# Designing a minibinder for a Verrucomicrobium type III secretion system chaperone

Target: MDLHEHVNQMLASVSATLGLTGGSAFNLDEGNECIIALEQNLMFMFYLEESTHSLIINLPIAPLPAGPERQEVLMELMAGNYCWNRTEGGTFGFDENTGFLCLNYLVPLPLDPPSQIKGIVEKLADVVAHWRRELPTLAEPWEDTPTPESASFPMLRV

Starting binder: GIEELMKKVKKAVPLFIEEEDIDDMYFIHFLRRKFGVDDVRVEVVEDGDIIRKYYDEETDKLLAFIKRNEDGTYTLYVLDENN

This is the structural model for those sequences.
């Protein structure tokens, strides 16, 4: 299977939802990468890892804050990673080279049909949008903090 | 000029962003990963239709620029690593 071409079929599906066709459709470059930059700085960075037959999708969320809330932010992201509970199958990570908190998602290839990438892209966008709203609230006083999400995971309380 | 600059472009990335919504930190993040560079310097400009230029801070090489299109949308032009 030509993985490069298969990923381009997936990206063509995404392009179509944005009204892009033919020569203006997104595609992988010669380095097996593609970027899609949308409103409100929603970015998708695609990377084809041929050796593992995978498409990696990376979305920057926000810079890691420098203040005292840094530890709370990291703990909340770690809690969200638990059993992929709040990531829709992705994984939060920290890019130490850029200082950015990111969401990563691994797509095993082939994806059949390739158009399934549209639903993946949409759910990852929702995760990033949600966490961009959630993370600033962690600097607020404790009394205003919502009940932790882990309280909705009753099997862990047994 | 713009003609000479466009000859160095490797990739054109359409942007679905209004000028006031551009947050350079996200483009800097992408460019640092793309080019493997430690620091990216942004220059906010009005050089014809070019509104942003991104340079490798260490080498002062231009990595990318954002240009306004005739229809009012924007394109990020990424230069060739080997130019």
């Amino acid at each position: 299977m030509d993985l490069h071409e298969h990923v381009n079929q997936m990206l063509a599906s995404v392009s179509a939802t944005l009204g892009l066709t033919g020569g203006s459709a997104f595609n992988l470059d010669e380095g097996n990468e593609c970027i899609i930059a949308l409103e409100q700085n929603l970015m998708f960075m695609f990377y084809l890892e041929e050796s593992t037959h995978s498409l990696i999708i990376n979305l920057p969320i926000a810079p890691l804050p420098a203040g005292p809330e840094r530890q709370e932010v990291l703990m909340e992201l770690m809690a969200g990673n638990y059993c992929w509970n709040r990531t829709e199958g992705g994984t939060f990570g920290f890019d130490e080279n850029t200082g950015f908190l990111c969401l990563n998602y691994l797509v095993p290839l082939p994806l059949d049909p390739p158009s399934q990438i549209k639903g993946i892209v949409e759910k990852l966008a929702d995760v990033v949008a949600h966490w961009r709203r959630e993370l600033p609230t962690l600097a607020e006083p404790w009394e205003d903090t919502p009940t932790p999400e882990s309280a909705s995971f009753p099997m862990l309380r047994v | 000029g713009i003609e000479e600059l466009m000859k160095k472009v490797k990739k054109a990335v359409p942007l679905f962003i209004e000028e006031e919504d551009i947050d350079d930190m996200y483009f800097i993040h992408f460019l640092r990963r793309k080019f493997g560079v430690d620091d990216v310097r942004v220059e906010v400009v009005e050089d014809g239709d070019i509104i942003r230029k991104y340079y490798d801070e260490e080498t002062d090489k231009l990595l990318a620029f954002i240009k306004r299109n005739e229809d009012g949308t924007y394109t990020l032009y990424v230069l060739d690593e080997n130019n």

All structures, and all verdicts on whether a change helps or harms binding, are computed rather than measured.

## The binder's loop and its neighbours

Problem: Would I17M/M25K strengthen the starting binder's predicted grip?

Solution: Yes, it does. Loop residue I17 only grazes the target, whereas the longer, flexible methionine rests against target N41. In helix 2, K25 keeps methionine's contact with target F100 and adds P63. Either swap could be responsible. This variant becomes the reference, the design that further swaps build on.

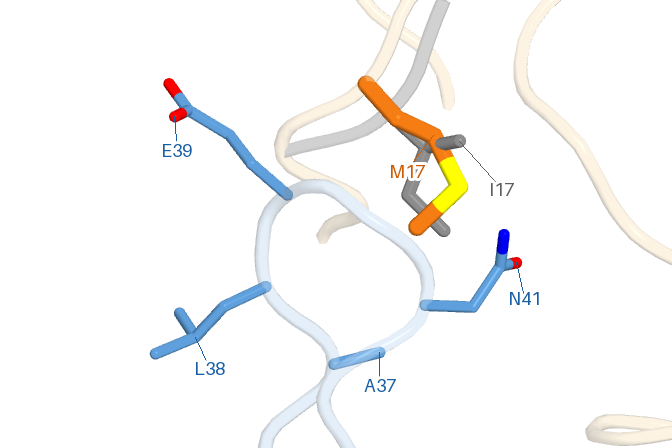
I17M beside target L38, E39 and N41, with the old side chain gray, the new one orange and the target blue. Each close-up shows one of several predicted models, with close polar atoms joined by dashes; the text goes by what most predictions agree on, which may be fewer bonds.

Problem: Assume K10L/M17K were introduced. Is binding predicted to drop?

Solution: Yes, sharply. Position 10 in strand 1 gives up only a faint touch on target E30, but K17 loses methionine's hold on target N41. Neighbouring binder F16 also loses its backbone hydrogen bonds to target A37 and E39, suggesting a loosened loop. The reference stays.

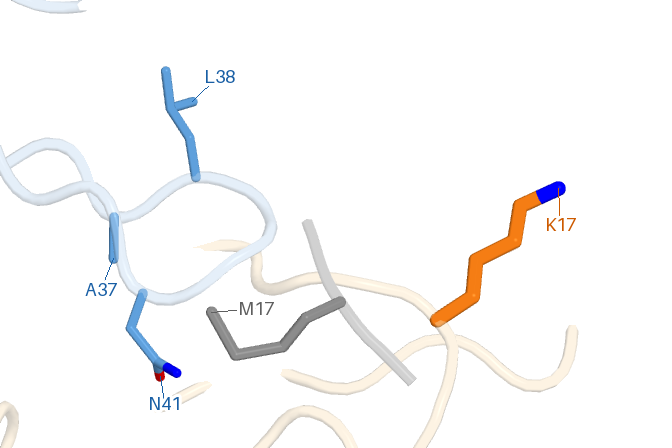
M17K near target A37, L38 and N41.

Problem: What does L15I/F30Y do to predicted affinity?

Solution: It raises it greatly. Position 15 skims target A37 with either residue. In helix 2, Y30 keeps phenylalanine's contacts with target I35 and M45, though not M43. Elsewhere, binder V13 and P14 gain target I36, and binder K11 forms a salt bridge with target E33. A better-seated strand may explain the gain, though neither swap is isolated. Both enter the reference.

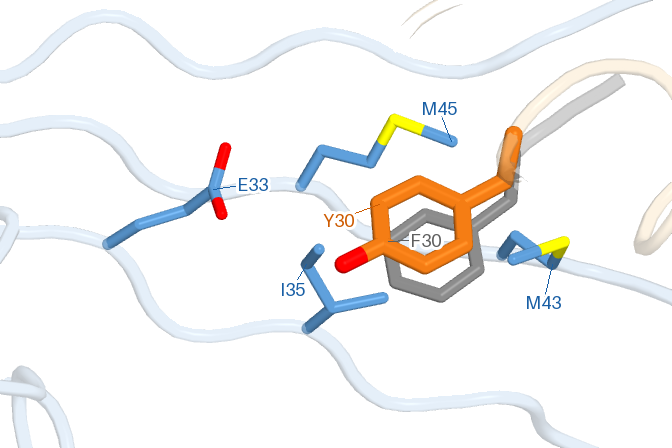
F30Y among target E33, I35, M43 and M45.

Problem: Is it true that P14F/D21V/D23R would leave predicted binding unaffected?

Solution: No, it falls steeply, and no reliable bound arrangement emerges. In the reference, binder P14 touches target I36 and pairs its backbone with A37, while both loop aspartates hydrogen-bond through their backbones to target N41. The swaps may disturb these backbone shapes, but the cause is uncertain.

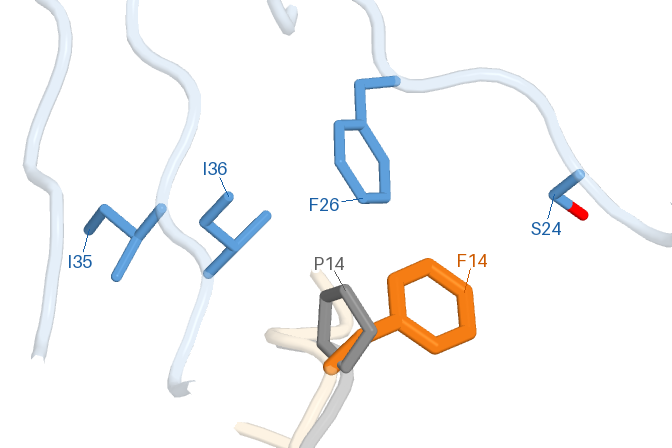
P14F, with the variant laid onto the reference's pose, near target F26, I35 and I36.

## Helix 2, the strand and outlying positions

Problem: Does K11Y/H29V/R33N improve predicted recognition of the target?

Solution: No, recognition worsens greatly. Y11 still touches target D29 but, being uncharged, cannot keep lysine's salt bridges to D29 and E33. The smaller V29 retains target T98 and F100, yet loses P60, D95 and histidine's hydrogen bond to T98. Position 33 trades a hydrogen bond with target N58 for one with D95. The losses at 11 and 29 are plausible causes.

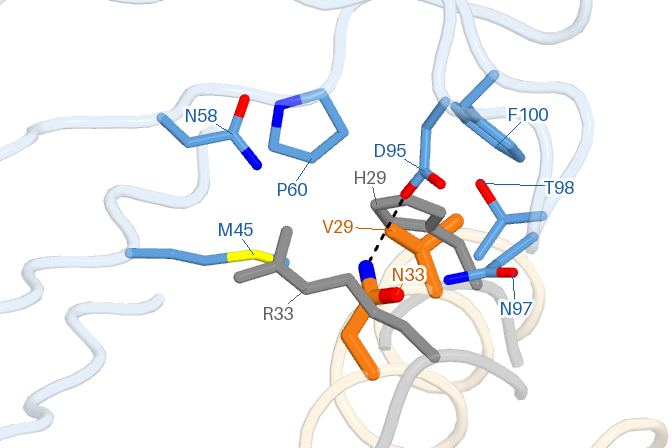
H29V/R33N facing target N58, P60, D95, T98 and F100.

Problem: Would T59S/N82D tighten the modelled grip?

Solution: No, binding stays roughly where it was. Neither loop position makes lasting contact with the target, before or after. The reference keeps T59 and N82.

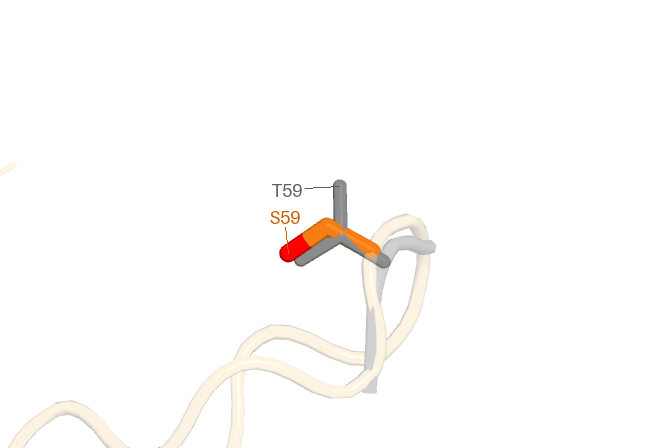
T59S, with no target residue close enough to draw.

## The loop's hydrophobic contacts and the helix edge

Problem: Assume F16S/D23Q/Y30V were introduced. Is binding predicted to drop?

Solution: Yes, substantially. Binder F16 lies against target L20, F26 and L38; small, polar serine keeps only L38, and the backbone bonds to A37 and E39 disappear. Q23 preserves the contacts with target N41, and V30 still reaches target I35 and M45, adding M43. Position 16 is therefore the likeliest culprit.

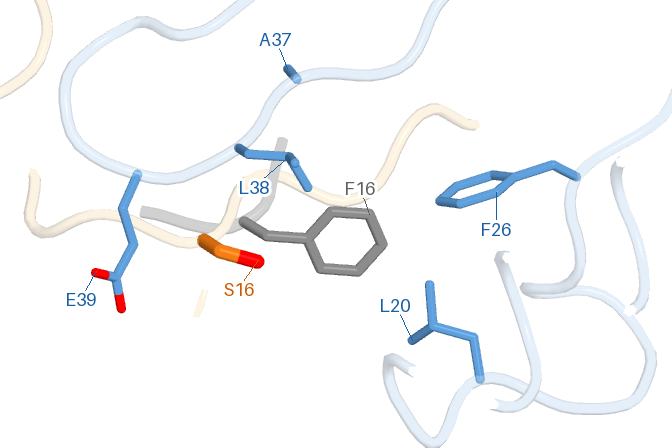
F16S near target L20, F26, A37, L38 and E39.

Problem: What does R33I/D38H do to expected affinity?

Solution: Nothing meaningful. I33 gives up arginine's hydrogen bond to target N58 and leans on T98 instead, so that bond seems dispensable. Binder position 38 has no stable target contact either way. Neither swap is kept.

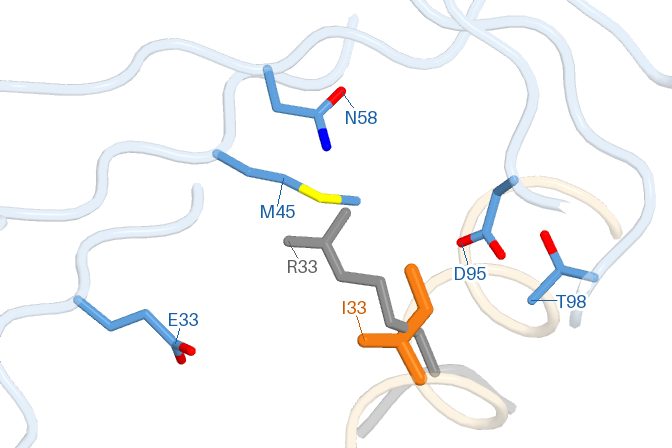
R33I near target M45, N58, D95 and T98.

Problem: Is it true that P14A/F16W would leave modelled binding unaffected?

Solution: No, it drops. The backbone bonds survive, but A14 loses proline's contact with target I36. W16 keeps target L20 and L38 while losing F26, so a larger ring brings no new partners.

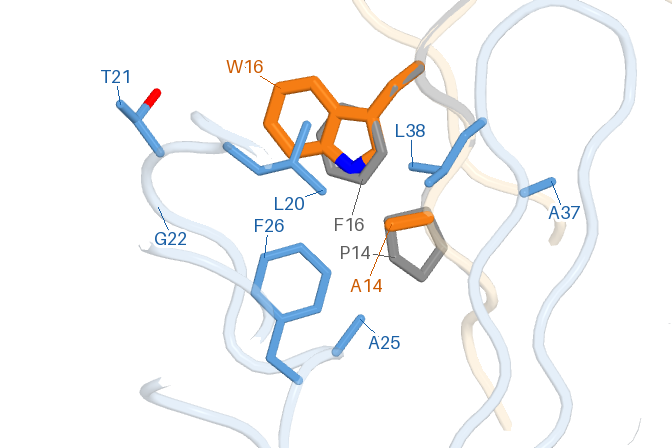
P14A/F16W beside target L20, F26, A37 and L38.

Problem: Does F16H/R32H confer better predicted recognition?

Solution: No, recognition worsens. H16 keeps target L20 and L38 but not F26, and its polar ring may suit these greasy neighbours poorly. H32 still touches target T98 but loses arginine's hydrogen bonds to the backbone of N97 and T98. Either swap could matter.

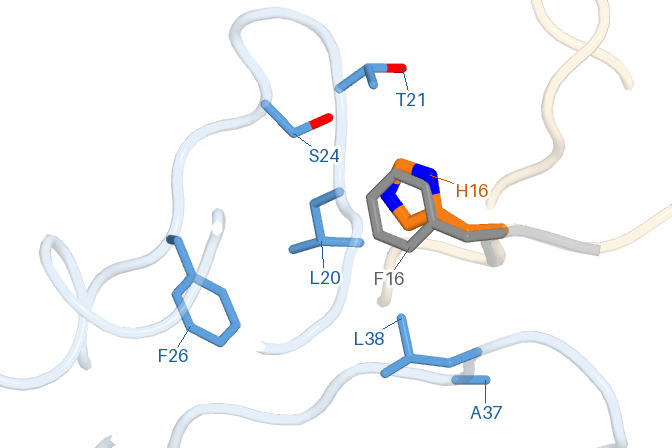
F16H beside target L20, F26 and L38.

Problem: Would I2E/F16L/K34R strengthen predicted binding?

Solution: Yes, it does. L16 keeps target L20 and L38 and adds G19 and I36, despite losing F26 and the backbone bond to E39. Hydrophobic fit thus seems to matter more here than an aromatic ring. R34 forms a salt bridge with target E33, which K34 lacks in the reference, while position 2 remains off the interface. The swaps share the credit, and all enter the reference.

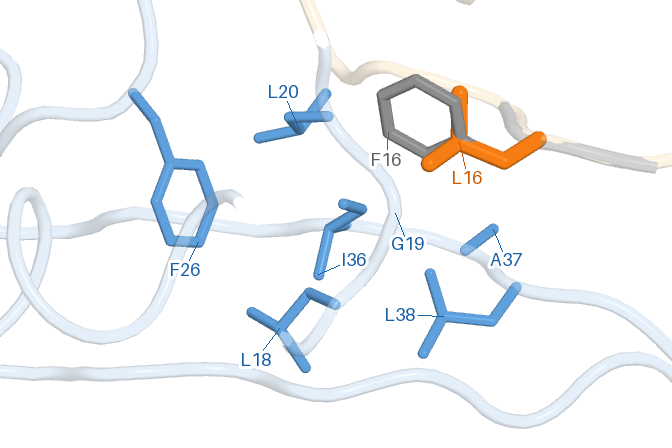
F16L among target G19, L20, I36 and L38.

## The aromatic face of helix 2

Problem: Assume D23N/Y26I were introduced. Is binding predicted to drop?

Solution: Yes, heavily. Binder Y26 touches target N41, P60, F100 and R132 and hydrogen-bonds to the backbone of I61. Isoleucine, shorter and without a hydroxyl, keeps only P60 and picks up M43 and W142. N23 retains the backbone bond to target N41, pointing to tyrosine's removal as the likelier cause.

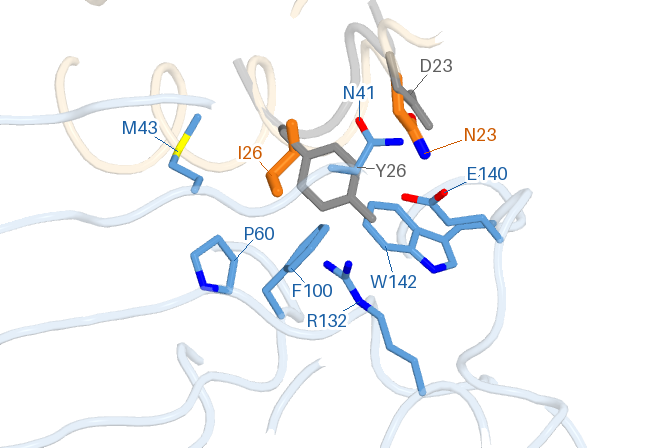
D23N/Y26I near target N41, M43, P60, F100 and W142.

Problem: What does Y26L/Y30N do to computed affinity?

Solution: It lowers it greatly. L26 preserves much of the packing but loses target R132 and the bond to I61. N30 touches only target M43, giving up I35, M45 and the hydrogen bond that Y30 makes to E33 in this reference. Both tyrosines appear useful for combining a broad ring with a polar tip.

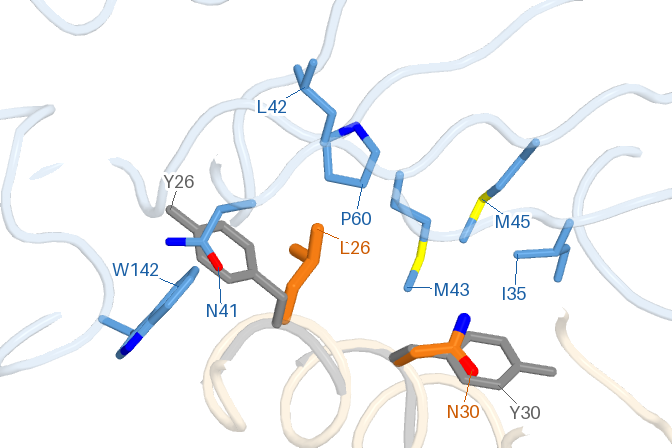
Y26L/Y30N, with the old binder laid onto the new pose, near target I35, M43, M45 and P60.

Problem: Is it true that Y26E/R33L would leave predicted binding unaffected?

Solution: No, it falls sharply, with no trustworthy placement on the target. Position 33 has already tolerated isoleucine, so suspicion falls on E26, which would put a charge where tyrosine's ring meets target P60 and F100.

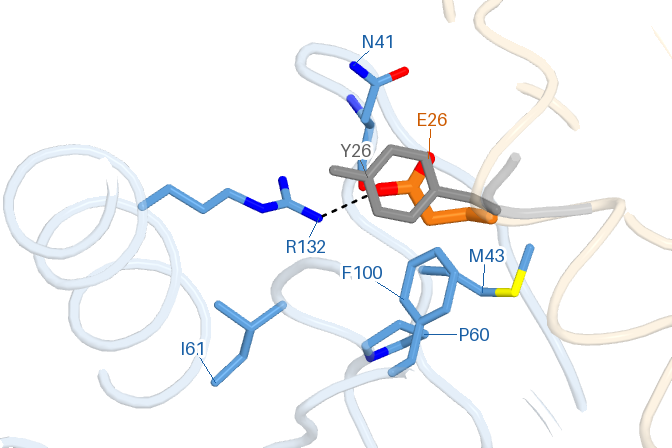
Y26E near target P60, I61, F100 and R132.

Problem: Does V13A/D23N/F27S improve modelled recognition?

Solution: No, it is far worse, and the binder's position becomes uncertain. In the reference, binder V13 covers target I35 and I36, F27 covers A37 and M43, and D23's backbone bonds to N41. Shrinking two hydrophobic side chains plausibly removes needed packing, although N23 cannot be cleared.

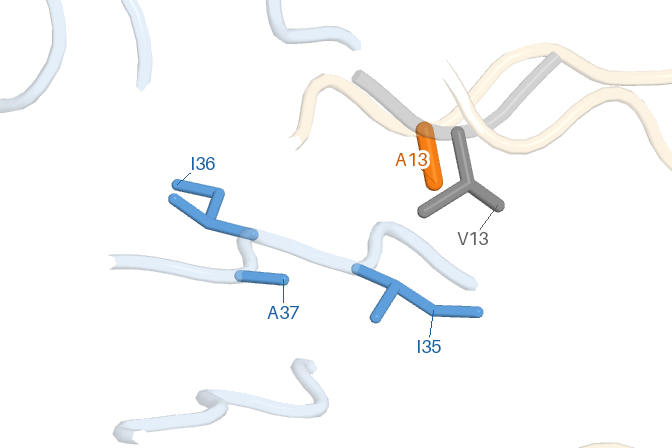
V13A beside target I35, I36 and A37.

## What this target wants

The best design carries I2E/L15I/F16L/I17M/M25K/F30Y/K34R. It is predicted to bind far better than the start, in a confidently modelled complex.

Final binder: GEEELMKKVKKAVPILMEEEDIDDKYFIHYLRRRFGVDDVRVEVVEDGDIIRKYYDEETDKLLAFIKRNEDGTYTLYVLDENN

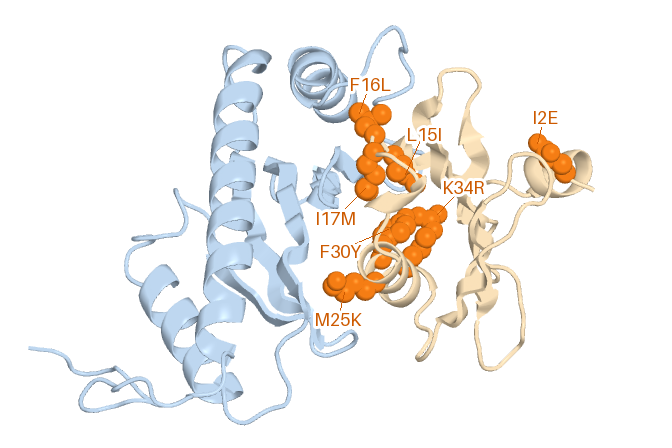
The final complex, with the target pale blue, the binder pale orange and the changed side chains as orange spheres.

The predictions favor a hydrophobic strand and loop: binder V13, P14, L16 and M17 along target I35 to N41, with backbone pairing to target A37. In helix 2 they favor tyrosines at 26 and 30, phenylalanine at 27 and histidine at 29, covering target I35, M43, M45, P60 and F100. Positive side chains at binder 11 and 34 complement target D29 and E33, and binder R32 bonds to the target backbone at N97 and T98. Binder position 33 appears more forgiving.

They argue against polar or oversized residues at binder 16, lysine at 17, replacing either tyrosine, and shrinking 13, 27 or 29. Because every variant combines swaps, each of these preferences is an inference.